User: The target is ribosome-binding factor A from Bacillota: MADKKGRINSIITRNLCDIIMKEMQDPIVKLSSINEVKVNRDHSFAHVYVAHLQTEKTEELVNFLNKNKGFIRSRLAKSVDLYKIPDLIFVADTLYDQGAKIDNIINSWKK

The starting nanobody, numbered sequentially, is: QVQLVESGGGLVQPGRSLRLSCAASGYSVSSVRMAWYRQAPGKQRELVASIYNPSNIEYADSVKGRFTISRDNGKNTVYLQMNSLKPEDTAVYYCNVGFTGYWGQGTQVTVSS

Computed backbone of the complex, before any changes:
Amino acid sequence: MADKKGRINSIITRNLCDIIMKEMQDPIVKLSSINEVKVNRDHSFAHVYVAHLQTEKTEELVNFLNKNKGFIRSRLAKSVDLYKIPDLIFVADTLYDQGAKIDNIINSWKK
Amino acid sequence: QVQLVESGGGLVQPGRSLRLSCAASGYSVSSVRMAWYRQAPGKQRELVASIYNPSNIEYADSVKGRFTISRDNGKNTVYLQMNSLKPEDTAVYYCNVGFTGYWGQGTQVTVSS
Repeated sequence: MADKKGRINSIITRNLCDIIMKEMQDPIVKLSSINEVKVNRDHSFAHVYVAHLQTEKTEELVNFLNKNKGFIRSRLAKSVDLYKIPDLIFVADTLYDQGAKIDNIINSWKK
Repeated sequence: QVQLVESGGGLVQPGRSLRLSCAASGYSVSSVRMAWYRQAPGKQRELVASIYNPSNIEYADSVKGRFTISRDNGKNTVYLQMNSLKPEDTAVYYCNVGFTGYWGQGTQVTVSS
């Protein structure tokens, strides 16, 4: 195997997108995206960074996906040939990869 | 409202190139993962390429080294540069944001002698 971490992240990203697109019909997943997947070192869990195009709905999206993470993981396990299938943790992208968004949120709290 | 408009398809000979464009409106292409899919007659839609940022790009194995996905945030547009086209690349190409389940009419690419 070449780059284990990058390859596993890629495999999970592609399969999660397909599973959610084809098998979940809740309106909250429409206009939503998986932005990044980061598997930890021992592959026990993966952070899945997501965003909704209407940014005020991203928290609702995260809650919905985390409520359904067991179903999603079960489908992932059937769709990929990985030795260890990580537990999934869905996270709002606005906090992790968007330093400017974090700063803007902090500034908006100054009353 | 969100809209995605694909363009740039056509009929070309094997070995030639095409550049597809996906113009987005109603949101910023820089804030989410954008993707190109394709569907050949009688086959399921398949992922071709996706981009979150220049260091986070995915390609289908069948197009690696020949296709390049890119993004112009100033024009709110995502591109697919398709080089060394083969008859097997013949399909309708669709751009997509996330899991929308939304598919426009796409743009036809036909690679034939």

Advisor: Every structure and binding outcome here is a computational prediction, not a measurement.

User: What do the replacements R33W, E58N and T100E do?

Advisor: They are predicted to impair binding greatly, leaving no reliable bound structure. In the baseline, the binder's Arg33 side chain hydrogen-bonds to the backbone of target Ile34 and Asn35, which rigid tryptophan is unlikely to reproduce. Binder Glu58's bond to target Ser10 and binder Thr100's contact with target Leu31 are also at stake.

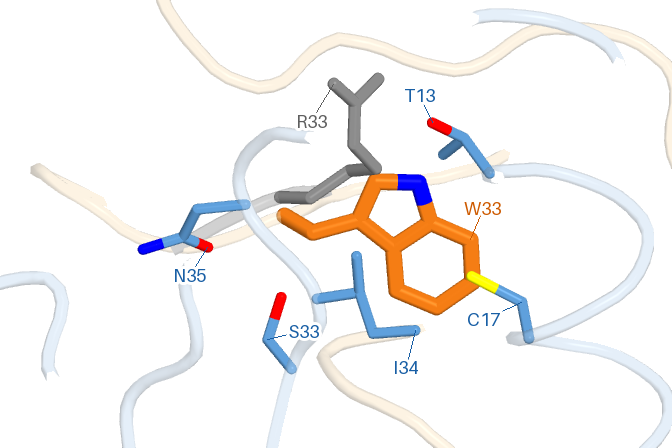
R33W overlaid on the baseline pose near target Ile34 and Asn35, with the old side chain gray, the new orange and the target blue. These views use one predicted model apiece and draw its polar contacts as dashes; a bond that most other predictions lack is treated as absent in the text.

User: And V32Q, Y52S and F99E?

Advisor: This is expected to be a much weaker binder, with no dependable placement. The binder's Phe99, in CDR3, normally nestles against target Cys17, Ile20, Ser32, Ser33 and Ile34. Putting a charge on that largely nonpolar patch is probably costly.

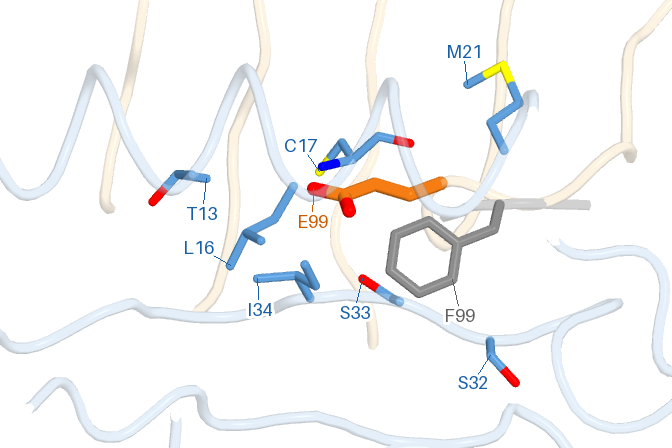
F99E overlaid on the baseline pose near target Cys17 and Ile34.

User: What about R33H, F99V and T100D?

Advisor: Predicted binding is greatly impaired, and the pose is uncertain. Histidine lacks arginine's reach, valine offers less surface than phenylalanine, and aspartate puts a charge where threonine meets target Leu31. Any could contribute.

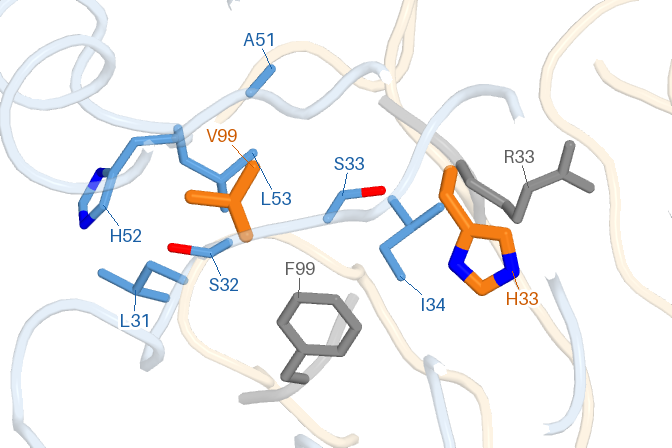
F99V and R33H overlaid on the baseline pose near target Ser32 and Ile34.

User: How do Y27L, Y52R and G98R fare?

Advisor: A much weaker binder is expected, with no trustworthy pose. The baseline's Tyr27 touches target Leu53, its Tyr52 hydrogen-bonds to target Asp93, and its Gly98 grazes target Ser32 and Ser33. The cause is unclear.

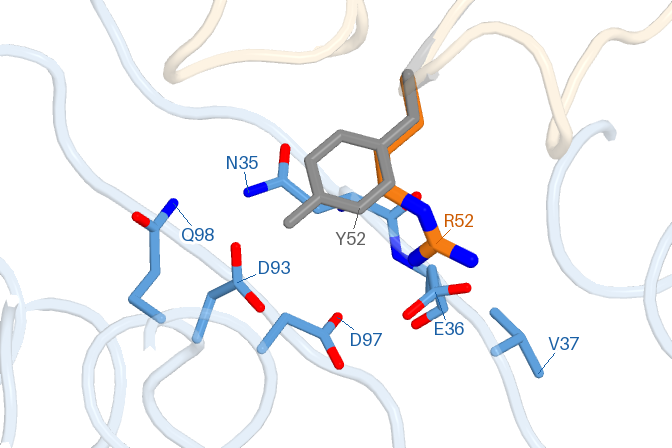
Y52R overlaid on the baseline pose near target Glu36 and Asp93.

User: Next, E58D, V97K and F99M?

Advisor: These are predicted to impair binding severely, and no clear complex emerges. Lysine brings charge where binder Val97 meets the target's nonpolar Leu53, methionine lacks a flat ring, and the shorter aspartate may miss target Ser10.

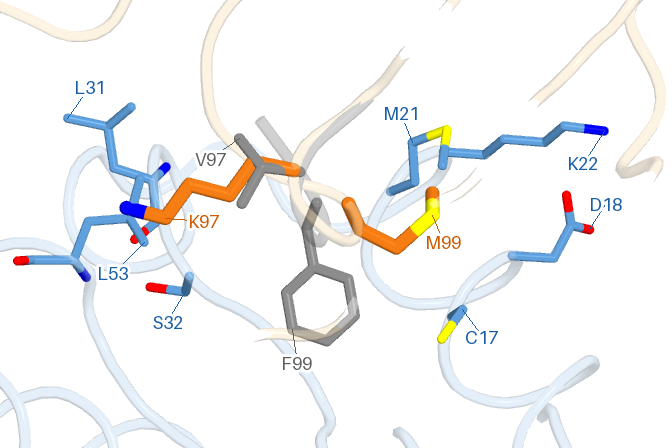
F99M and V97K overlaid on the baseline pose near target Cys17 and Leu53.

User: And V97A, F99Y and T100S?

Advisor: The result is expected to be a weaker binder. Binder Tyr99 keeps phenylalanine's neighbours, and Ala97 still reaches target Leu53. But binder Ser100 loses target Leu31, and binder Tyr37 leaves target Met21. A new backbone bond from binder Gly101 to target Lys30 apparently cannot compensate.

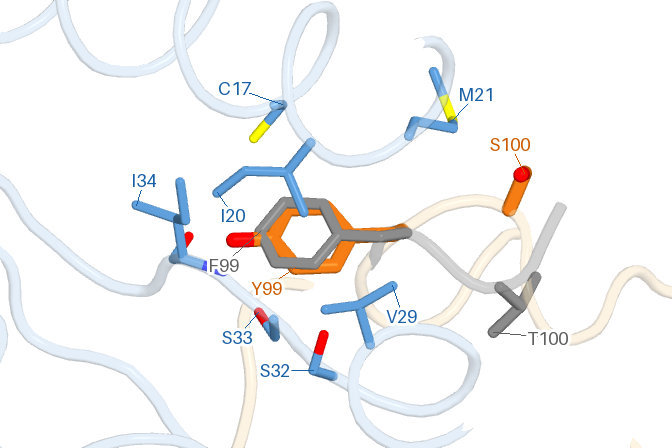
F99Y and T100S near target Cys17, Ile20 and Met21.

User: What happens with R33N, N56D and F99G?

Advisor: Binding is predicted to be heavily impaired, with no settled pose. Glycine removes the ring lying against target Ile20 and Ile34, and asparagine is probably too short to supply arginine's hydrogen bonds.

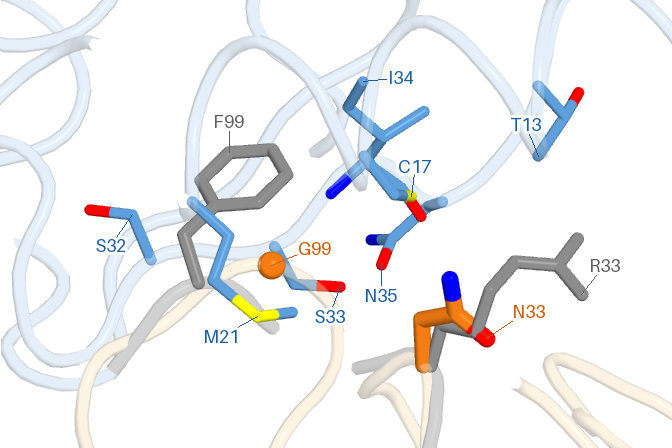
F99G and R33N overlaid on the baseline pose near target Ile34 and Asn35.

User: What of Y27F, Y59L and G98Q?

Advisor: Predicted binding is essentially unchanged, so the baseline stays. Binder Phe27 still meets target Leu53, suggesting the hydroxyl is dispensable. Binder Leu59 gives up only a marginal contact, and Gln98 merely brushes the target. Binder Tyr37 and Trp103 lose target Met21, while Tyr52 gains contact with target Asp93.

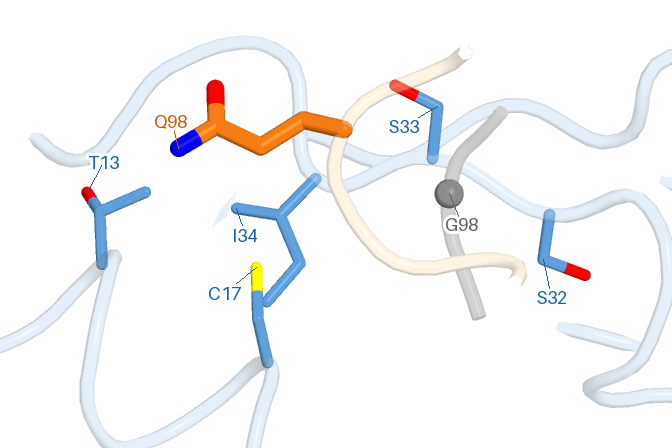
G98Q near target Thr13, Cys17 and Ile34.

User: How about S31N, R33F and V97A?

Advisor: Expect a much weaker binder, without a convincing pose. Binder Ser31 bonds to target Asn35 through its backbone, which asparagine retains. The likelier problem is phenylalanine, whose side chain cannot hydrogen-bond as arginine's does.

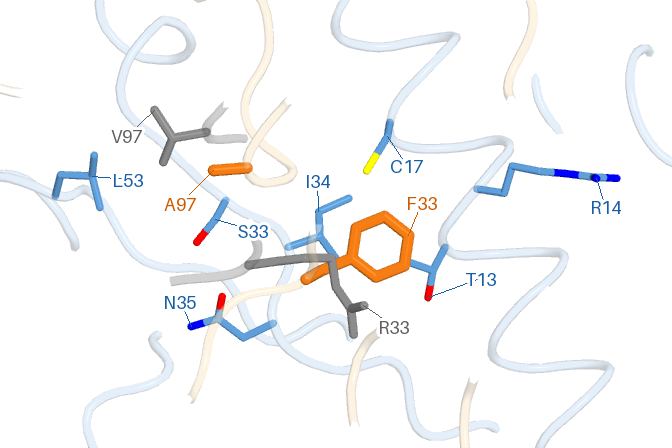
R33F and V97A near target Ile34, Asn35 and Leu53.

User: And V32F, Y52G and N56D?

Advisor: Together they are predicted to impair binding greatly. In the baseline, Val32 touches target Ser33 and Leu53, Tyr52 lies against target Asn35 and Glu36, and Asn56 hydrogen-bonds to that glutamate. With no reliable new pose, blame cannot be assigned.

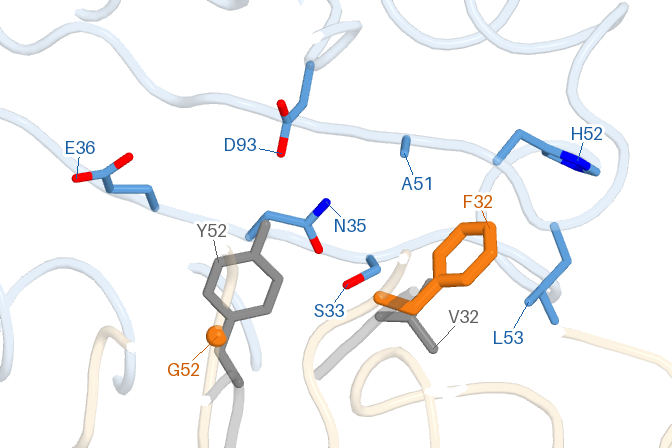
V32F and Y52G near target Ser33, Asn35 and Leu53.

User: What do S31T, R33P and V97R give?

Advisor: A far weaker binder is expected, its placement unresolved. Binder Arg33 also uses its backbone to bond with target Ser33 and Asn35. Proline removes both the backbone NH and the polar side chain, probably disrupting this network.

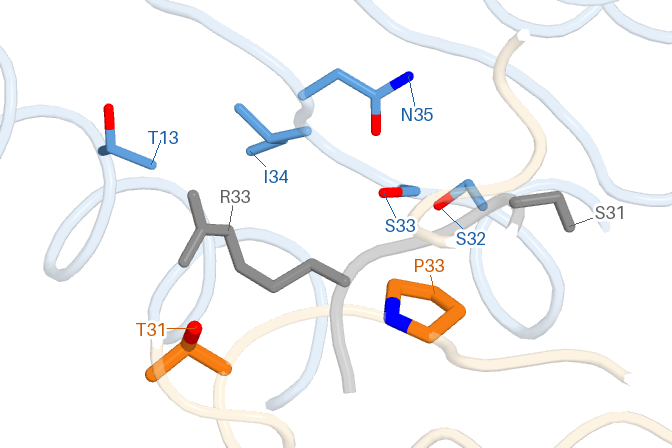
R33P and S31T near target Ser33 and Asn35.

User: Then V32T, R33K and G98Q?

Advisor: The prediction is sharply impaired binding and no credible pose. Lysine keeps the charge but lacks arginine's forked hydrogen-bonding tip, so charge alone may not suffice. Threonine also adds polarity beside target Leu53.

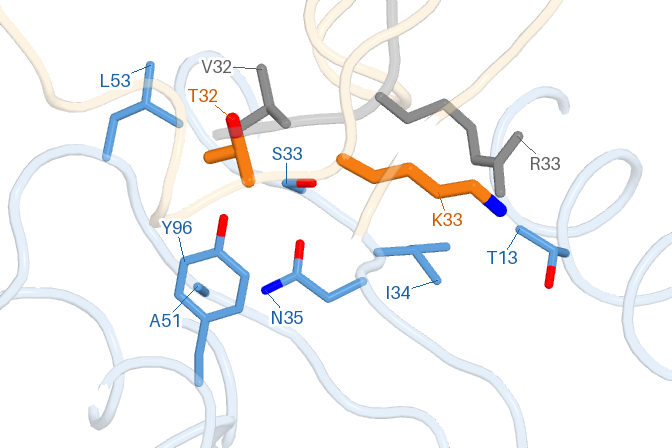
R33K and V32T near target Ile34, Asn35 and Leu53.

User: What about V32F, Y52G and F99Y?

Advisor: This should be a much weaker binder, according to the predictions, with no firm pose. Tyrosine at binder position 99 kept its contacts in round six, so its hydroxyl alone seems an insufficient explanation.

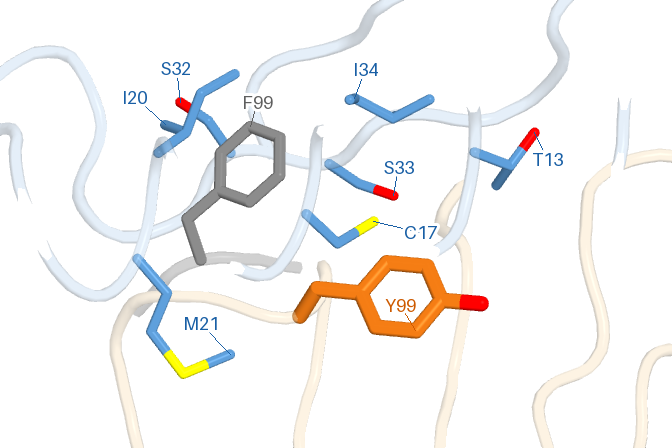
F99Y overlaid on the baseline pose near target Cys17 and Ile20.

User: And Y27L, R33S and N56R?

Advisor: These are predicted to impair binding greatly, and the binder's position is uncertain. Serine is probably too short to reach the backbone of target Ile34 and Asn35, though the other replacements may contribute.

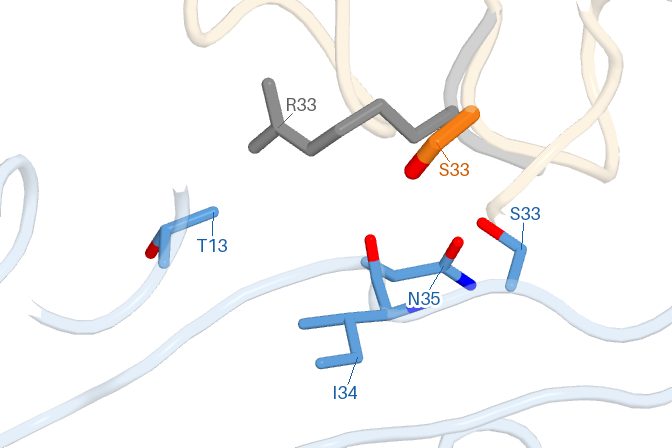
R33S overlaid on the baseline pose near target Ile34 and Asn35.

User: How do R33S, V97H and G98N compare?

Advisor: Again a much weaker binder is expected, with no dependable complex. Arginine's side-chain bonds are forfeited, and polar histidine may suit target Leu53 less than valine does.

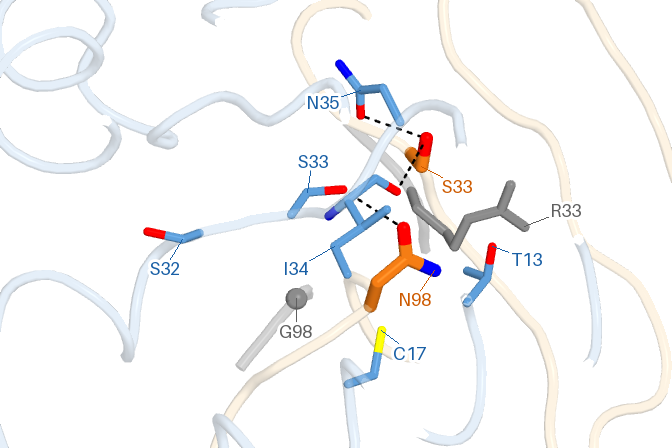
R33S and G98N near target Ser33, Ile34 and Asn35.

User: What comes of V32L, Y52Q and E58Q?

Advisor: They are predicted to impair binding, though less drastically. The original residues meet target Leu53, Asp93 and Ser10 respectively, but the new pose is too uncertain to explain the loss.

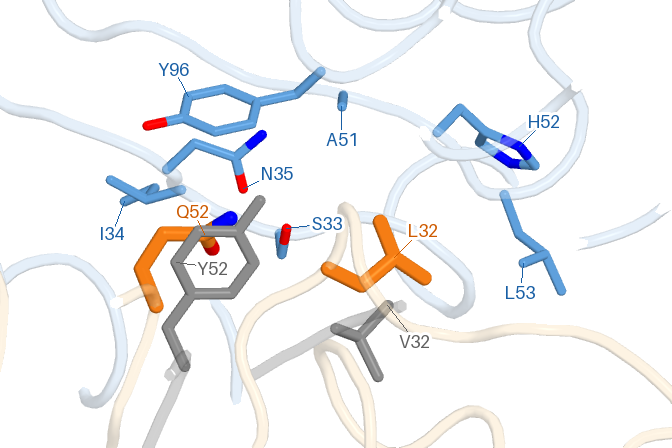
V32L and Y52Q near target Ser33, Asn35 and Leu53.

User: And V32F, G101D and Y102L?

Advisor: This is expected to be a stronger binder, and all three carry into the new baseline. Binder Phe32 keeps valine's contacts with target Ser33 and Leu53 and extends to Ala51 and His52, plausibly covering that surface better. Binder Asp101 now grazes target Lys30, while Leu102 makes no lasting contact. Binder Phe99 gains target Met21, though Val2, Tyr27 and Tyr37 lose their contacts. No replacement earns sole credit.

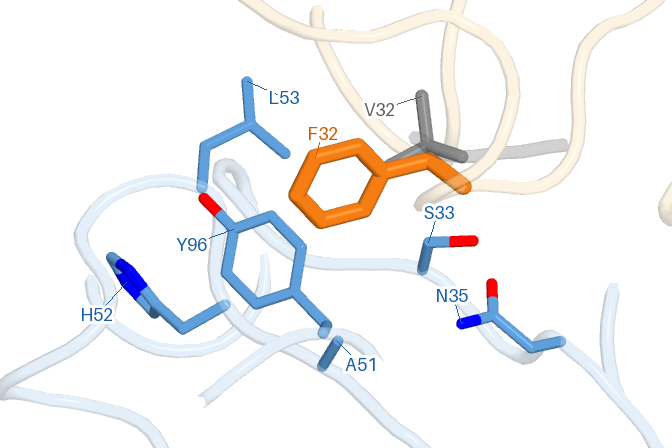
V32F near target Ser33, Ala51, His52 and Leu53.

User: From that baseline, what do Y52G, N53S and N56D do?

Advisor: They are predicted to improve binding, and all are kept. Binder Gly52 surrenders most of tyrosine's contacts, perhaps letting CDR2 settle closer. Binder Ser53, where asparagine only skimmed target Glu36, pairs backbones with target Asn35 and hydrogen-bonds to target Gln98. Binder Asp56 rests against target Glu36 despite their like charges. Elsewhere, binder Asp61 forms a salt bridge with target Arg14, Glu58 reaches target Thr13, and Trp103 meets target Met21.

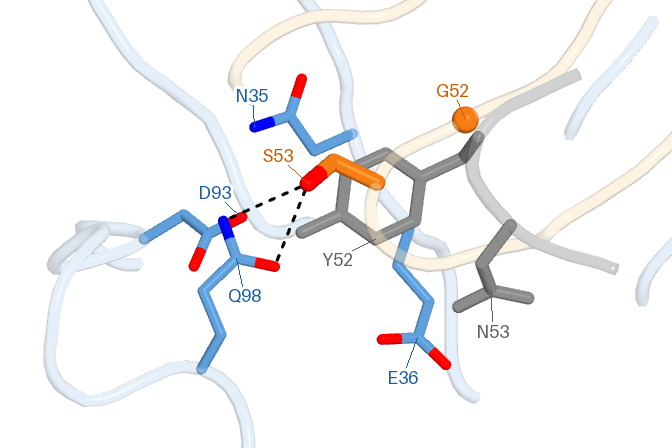
Y52G and N53S near target Asn35, Glu36 and Gln98.

User: Which design is best overall?

Advisor: That last one, expected to be a much stronger binder than the start, with a confidently modelled interface: QVQLVESGGGLVQPGRSLRLSCAASGYSVSSFRMAWYRQAPGKQRELVASIGSPSDIEYADSVKGRFTISRDNGKNTVYLQMNSLKPEDTAVYYCNVGFTDLWGQGTQVTVSS

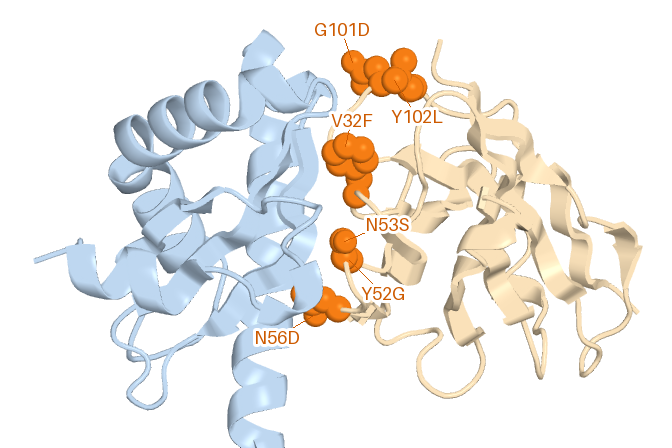
The final complex, with the target pale blue, the binder pale orange and changed side chains as orange spheres.

User: What does this target want from a binder?

Advisor: The predictions favor hydrogen bonds along the target strand from Ser32 to Asn35, supplied by binder Ser31, Arg33, Ser53 and Phe99, largely through their backbones. They favor aromatic rings at binder position 99, against target Cys17, Ile20, Met21 and Ile34, and at position 32, against target Ala51, His52 and Leu53. Binder Thr100 covers target Leu31, and Trp103 meets target Met21. Acidic side chains suit binder positions 58, 61 and 101, facing target Ser10, Arg14 and Lys30 respectively.

They disfavor replacing binder Arg33 or Phe99: every such variant is predicted to be weaker, though none changes those residues alone. Charges against the nonpolar patches also look best avoided.

Finally, they favor judging replacements in combination. V32F, Y52G and N56D greatly impair predicted binding on their own as a trio, yet belong to the best design when joined by N53S, G101D and Y102L.